The binder covers a mostly helical surface of a carrier domain-containing protein from Pseudomonas. This surface includes a glutamate-rich helix near the N-terminus, a central helix and the loop that follows it, and a hydrophobic stretch near the C-terminus. The binder is a nanobody, numbered sequentially along its chain rather than by an antibody scheme. All structures and changes in binding described here come from computation, not experiment.

Target sequence: MVSSLERVEIEREVIEILSGSLMQSDRLIGSDSQLVKDLYVDSIVLIEMILELNERFGIELFEVEVAEWKTVREICRSVESCIVQKL

Starting nanobody: QVQLQESGGGLVQPGGSLRLSCAASGSISSFPRMGWYRQDPGKGRELVALIFRSGLILYAGSVKGRFTISRDNAKNTVYLEMSSLKPEDTAVYYCNAVKMTGFFSTEQFWGQGTQVTVSS

Predicted starting complex, target first:
């Protein structure tokens, strides 16, 4: 189990990646931001984000996990899960 | 093929300290993450600490504040400095490294492990 401070660091990196893909300031994106409704994420941005997340964290996110995401928080939970499940 | 070799384990009294080293046969700077896991007899391996290429560090709650992970890219070595050791820290400690083999695939490398025993 990772600590709440470590979860904040994961979230910061996720927001940084998302901000780069969306050409938006990371200060406008929070854990409750909705990918479609608030951020207008499309399928191209989503694929680019998955590839960057996999490279940065050394994990294997796939399209099936992405289909469940609605908020930034859900992305962060998926990243954390992949980090700990790789045992 | 990268090989990992742990060292620095041993027997120590409660409250003692140990430093584990994990030497890699090649460059570690390209691995997105490396870390330490431990295994009790009859149980699966549990995460102890991770260090990411970005500098992000994660600890298991049970070791936070007592253990410190670090890396030295010039020496191709990752360290685990363990202090305030408790009997429940007794385990075989394994070094792990993860490499991307594609955009959606990884390969993991494991050392053979080093025994840490904390006993009065």
């Amino acid at each position: 189990m990772v600590s709440s401070l470590e979860r904040v660091e994961i979230e910061r990196e996720v927001i940084e990646i998302l901000s780069g893909s969306l050409m938006q300031s990371d200060r406008l994106i929070g854990s409750d931001s909705q990918l479609v409704k608030d951020l207008y994420v499309d399928s191209i941005v989503l694929i680019e984000m998955i590839l960057e997340l996999n490279e940065r964290f050394g994990i294997e996110l796939f399209e099936v996990e992405v289909a469940e995401w609605k908020t930034v928080r859900e992305i962060c939970r998926s990243v954390e899960s992949c980090i700990v499940q790789k045992l | 093929q990268v090989q990992l070799q742990e060292s620095g384990g041993g027997l120590v009294q409660p409250g003692g300290s140990l430093r584990l080293s994990c030497a890699a046969s090649g460059s570690i700077s390209s691995f997105p993450r490396m870390g330490w896991y431990r295994q009790d007899p009859g149980k699966g391996r549990e995460l102890v600490a991770l260090i990411f290429r970005s500098g992000l560090i994660l600890y298991a709650g049970s070791v936070k504040g007592r253990f410190t992970i670090s890396r030295d890219n010039a020496k191709n070595t990752v360290y685990l400095e363990m202090s305030s050791l408790k009997p429940e820290d007794t385990a075989v400690y394994y070094c792990n490294a993860v490499k991307m083999t594609g955009f959606f695939s990884t390969e993991q490398f494991w050392g053979q492990g080093t025994q840490v025993t904390v006993s009065s």

Each design is compared with the parent sequence, meaning the best one so far.

The likely effect of R33T with L56F is that binding gets much weaker. In the parent, Arg33 of CDR1 hydrogen-bonds to the backbone of target Phe57 and Gly58, while Leu56 of CDR2 rests against target Glu9 and Glu13. The variant cannot be placed reliably on the target. Threonine may lack the reach and phenylalanine may be too bulky, but the two effects cannot be separated.

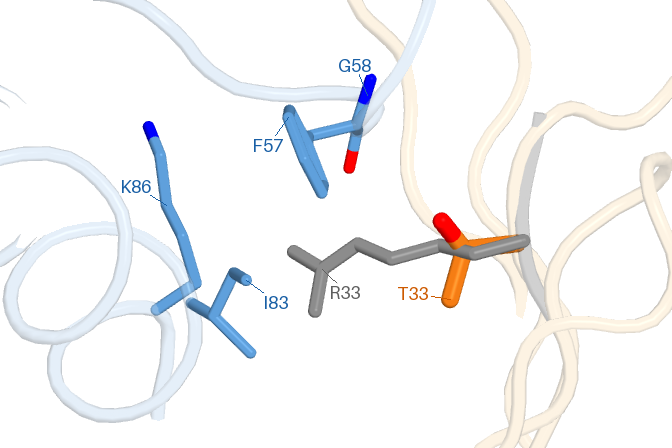
R33T near target Phe57 and Gly58, overlaid on the parent's pose, with the old side chain gray, the new one orange and target residues blue. Dashes in these pictures mark polar contacts in a single prediction; the text follows the consensus of the predictions, so the two can differ.

If the binder is given P32A and L56Q, it will likely bind the target far worse. Pro32 of CDR1 lies against target Gly58, and glutamine puts a polar amide where Leu56 meets the glutamate side chains. No dependable complex emerges, and either mutation could be responsible.

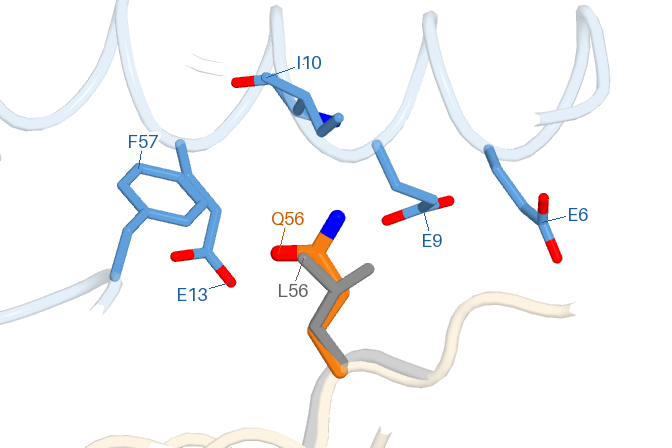
L56Q overlaid on the parent's pose, near target Glu9, Ile10 and Glu13.

Against the target, the F52T variant is predicted to perform far worse than the parent sequence. Phe52 of CDR2 spans target Phe57 and Ile83, a hydrophobic patch. A small, polar threonine probably leaves that patch uncovered, and the binder no longer settles into a clear position.

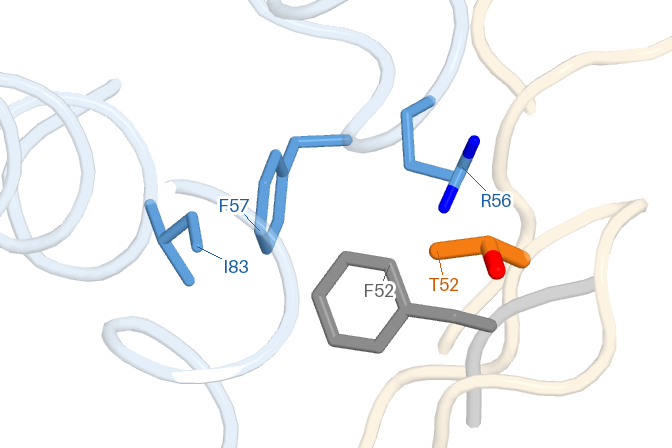
F52T beside target Arg56, Phe57 and Ile83.

Swapped into the parent sequence, V98Y severely impairs predicted binding. Val98 of CDR3 sits against target Gly58, whose lack of a side chain allows a close approach. With tyrosine the binding mode becomes uncertain, suggesting that there is little room for a larger residue.

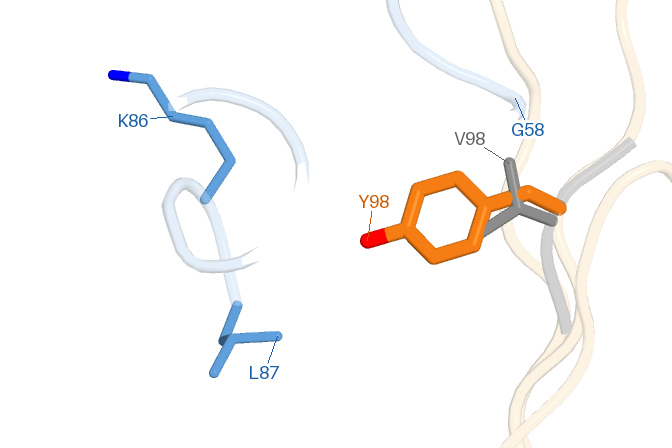
V98Y near target Gly58, Lys86 and Leu87.

P32T with I57L seems to enhance modelled affinity. Thr32 keeps proline's contact with target Gly58, and its hydroxyl can do what proline cannot: it hydrogen-bonds to the backbone of target Glu55. In CDR2, Leu57 only grazes target Glu6, as isoleucine did. Framework Tyr37 also gains a hydrogen bond to the backbone of target Ile83. The new bonds plausibly help, though neither mutation is tested alone. Both are carried forward.

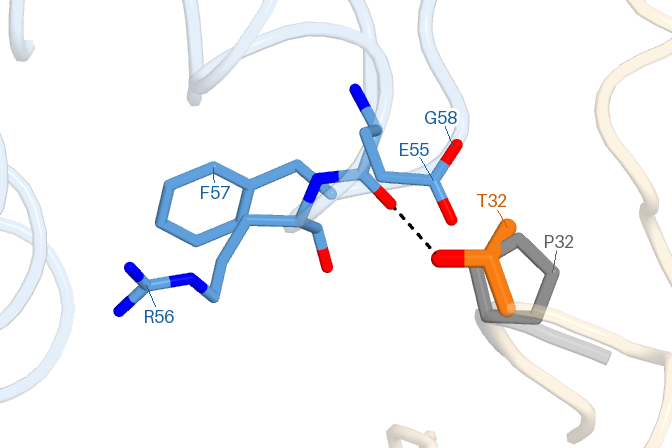
P32T beside target Glu55, Arg56, Phe57 and Gly58.

The likely effect of S54T with F104V is that binding gets weaker. Ser54 of CDR2 brushes target Glu13 in the current parent, whereas threonine makes no lasting contact. In CDR3, Phe104 lies against target Ile50 and Leu51, but the smaller valine only skims Asn54 and Glu60. The hydrogen bonds from binder Thr32 to target Glu55 and from binder Phe103 to target Asn54 also disappear, which may contribute.

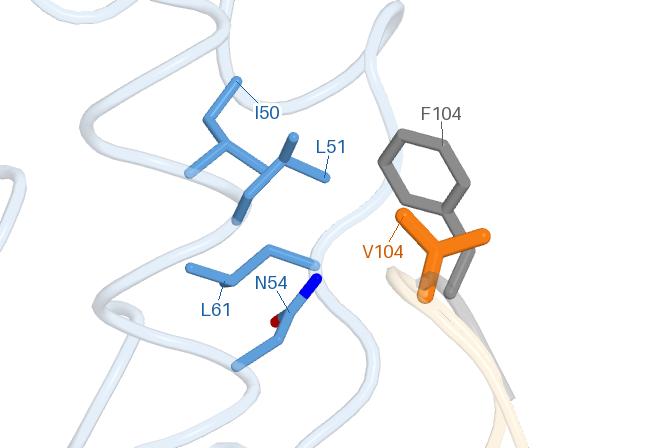
F104V, from the design with S54T, near target Ile50, Leu51, Asn54 and Leu61.

If the binder is given L50V and F104V, it will likely bind the target better. Position 50 of CDR2 has only marginal contact with target Ile83, before and after. Val104 again gives up phenylalanine's packing, this time for light contacts around target Leu51 and Phe62. Elsewhere, binder Phe52 closes onto target Ile83, and binder Tyr59 trades its hydrogen bond to target Glu6 for a backbone pairing with Ser3, although Thr32 loses its bond.

A shift in seating may explain the gain. Since F104V appears in both a weaker and a stronger design, its own effect remains unclear. L50V and F104V join the parent sequence.

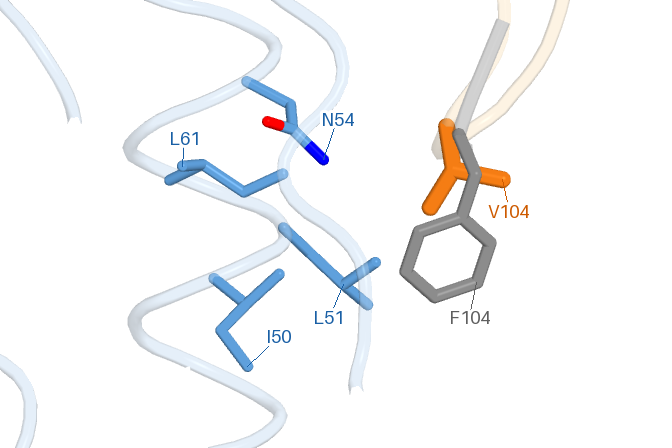
F104V, from the design with L50V, near target Ile50, Leu51, Asn54 and Leu61.

Against the target, the variant with L56Y and L58M is expected to perform much worse than the parent sequence. These CDR2 leucines cover the target's first helix, Leu56 at Glu9 and Leu58 at Glu6 and Ile10. With a large ring and a flexible chain in their place, no convincing complex forms. Either replacement could spoil the fit.

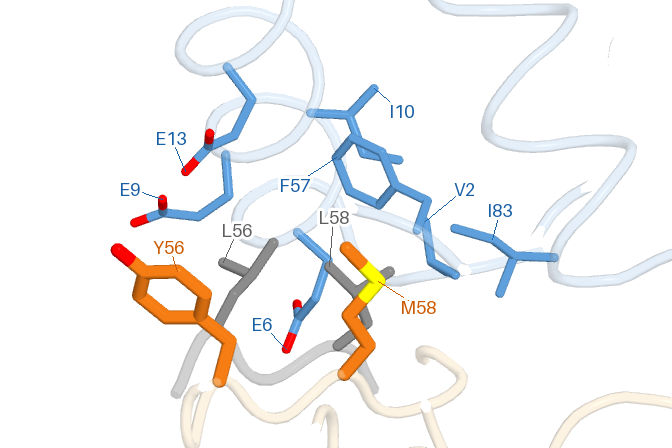
L56Y and L58M near target Glu6, Glu9, Ile10 and Glu13.

Swapped into the parent sequence, L58T sharply impairs computed binding. Threonine is shorter and more polar than leucine and branches next to the backbone, so it probably cannot reproduce the packing against target Glu6 and Ile10. The binder's position becomes unreliable.

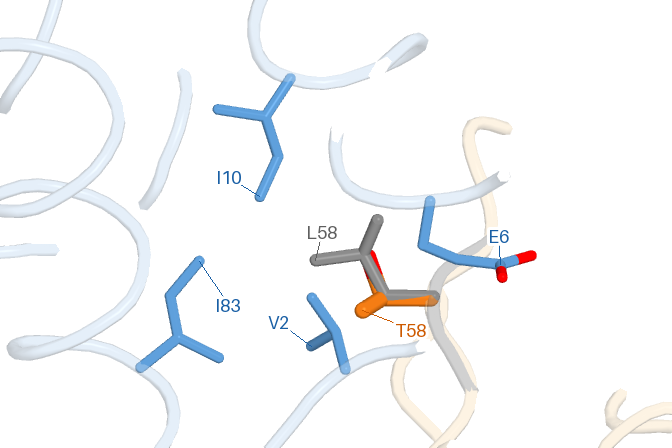
L58T overlaid on the parent's pose, near target Val2, Glu6, Ile10 and Ile83.

L58I with M100R seems to greatly diminish predicted affinity. Ile58 still meets target Glu6 and Ile10. In CDR3, Met100 lies across target Asn54, Glu55 and Gly58, whereas arginine engages only Glu55, adding a salt bridge. Binder Val98 also loses target Gly58, and binder Thr106 loses Ile59. The charge pair apparently fails to repay the lost packing, though isoleucine's shape may share the blame.

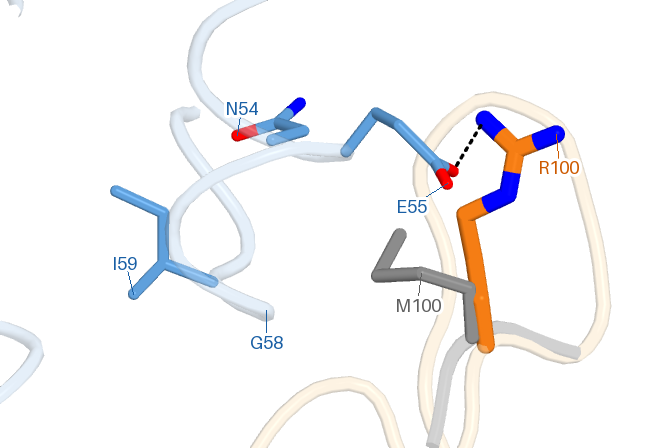
M100R beside target Asn54, Glu55, Gly58 and Ile59.

The likely effect of L57W with V104A is that binding gets weaker. Trp57 loses leucine's faint contact with target Glu6, and binder Tyr59 and Lys64 stop packing against that glutamate. Ala104 settles against target Phe62 in place of valine's scattered contacts, binder Phe103 gains target Ile50 and Leu51, and Thr32 recovers its bond. The losses near the target's N-terminus may outweigh these gains.

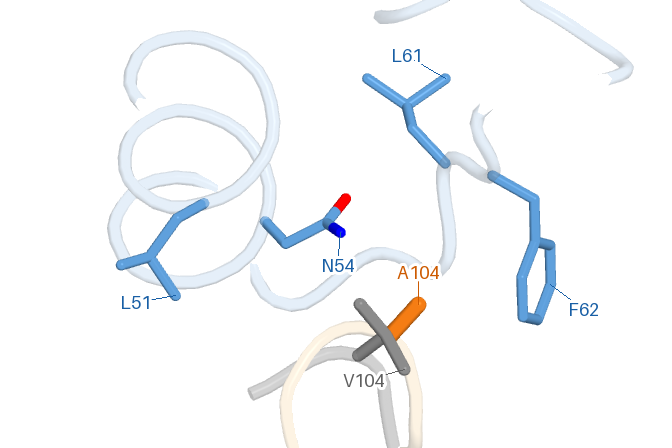
V104A near target Leu51, Asn54, Leu61 and Phe62.

If the binder is given L56Y alone, it will likely bind the target far worse. Leu56 lies against target Glu9, and tyrosine leaves the complex poorly defined even with Leu58 intact. The site appears to suit a compact aliphatic side chain, consistent with the earlier phenylalanine and glutamine designs.

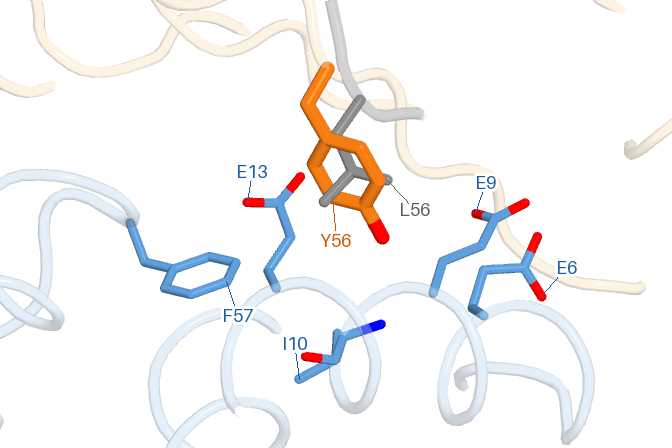
L56Y near target Glu9, Ile10, Glu13 and Phe57.

Against the target, the T106N variant is predicted to perform worse than the parent sequence. Thr106 of CDR3 nestles against target Ile59 and Glu60, hydrogen-bonding to Glu60 through both backbone and side chain. Asparagine keeps the backbone bond and the Glu60 packing, but its side chain bonds to the Gly58 backbone instead and leaves Ile59. Binder Tyr59 also loses its packing with target Glu6. Threonine's combination of hydroxyl and methyl probably fits this loop better.

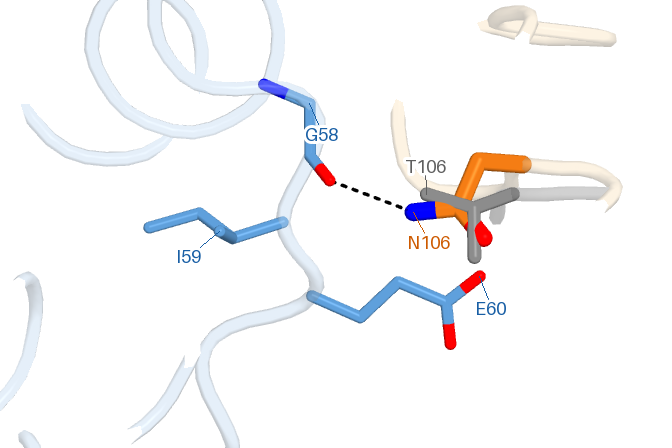
T106N beside target Gly58, Ile59 and Glu60.

Swapped into the parent sequence, T101V boosts modelled binding. Neither residue at this CDR3 position makes persistent contact with the target, so direct contacts do not explain the result. Hydrogen bonds return between binder Thr32 and target Glu55 and between binder Phe103 and target Asn54, while binder Lys64 loses its packing with target Ser3. Replacing a hydroxyl with a methyl may subtly reshape the loop. T101V is kept.

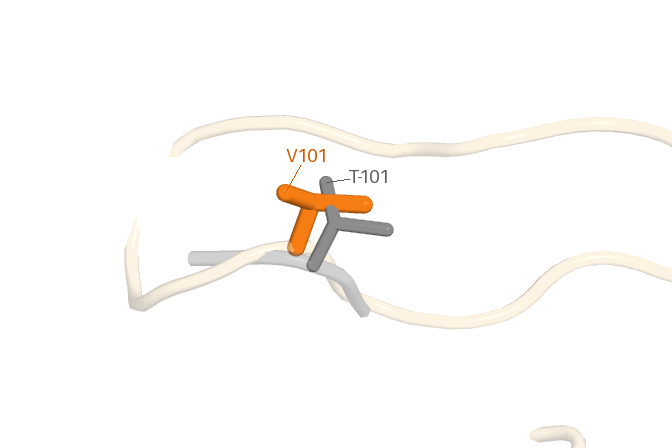
T101V, with no target residue close enough to be drawn.

L56Q with L57Y seems to strongly diminish computed affinity. The leucines they replace contact target Glu9 and, faintly, Glu6. The variant finds no trustworthy binding position. This fits a need for leucine at 56, although the tyrosine may also contribute.

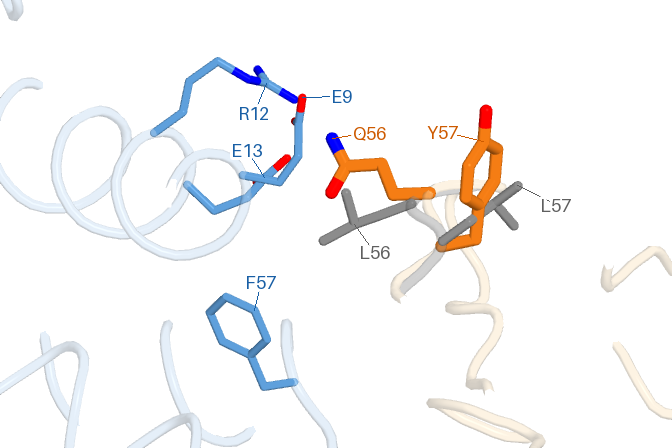
L56Q and L57Y overlaid on the parent's pose, near target Glu9, Arg12, Glu13 and Phe57.

The likely effect of V98L is that binding gets much weaker. Leucine still contacts target Gly58, and binder Leu58 gains target Ile83. However, binder Thr32 and Tyr37 lose their hydrogen bonds to the target backbone, and framework Arg45 loses target Leu87. As with tyrosine, the added bulk probably disturbs a close fit.

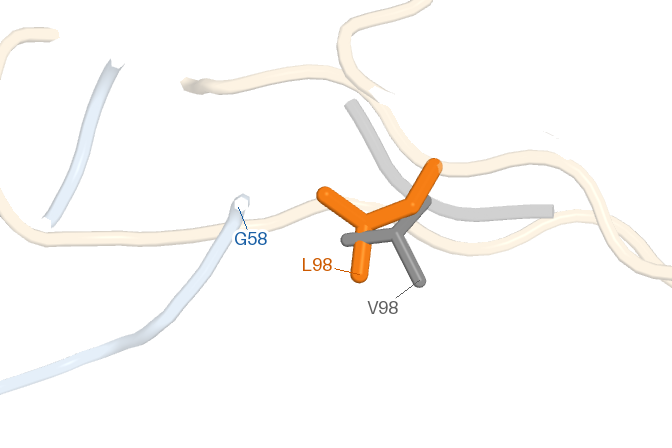
V98L beside target Gly58.

The best design carries P32T, L50V, I57L, T101V and F104V, and is predicted to bind far better than the starting nanobody, with a confidently modelled interface.

Final nanobody: QVQLQESGGGLVQPGGSLRLSCAASGSISSFTRMGWYRQDPGKGRELVAVIFRSGLLLYAGSVKGRFTISRDNAKNTVYLEMSSLKPEDTAVYYCNAVKMVGFVSTEQFWGQGTQVTVSS

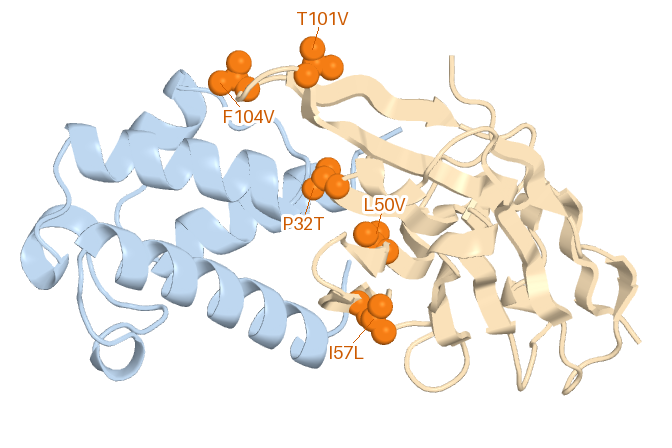
The final complex, with the target pale blue, the binder pale orange and the side chains that differ from the start as orange spheres.

The predictions favor a binder that fits closely around the end of the target's central helix and the following loop, from Asn54 to Glu60. Binder Thr32 and Arg33 hydrogen-bond to the backbone there, Arg53 pairs with Glu55, and Met100 lies across the helix end. Position 98 favors a small valine against target Gly58, and position 106 a threonine against Ile59 and Glu60.

In CDR2, the predictions favor an aromatic Phe52 over target Phe57 and Ile83, and leucines at 56 and 58 against the first helix, despite its acidity. Binder Tyr59 and Lys64 hold the region around target Ser3 and Glu6, while framework Tyr37, Arg45, Leu47 and Trp110 cover the target's C-terminal stretch.

The mutations to avoid are those that enlarge position 98, shrink 52, replace the leucines at 56 or 58, or give up broad packing for a salt bridge. Predicted gains come instead from modest changes at the margins of the interface that leave these central residues in place.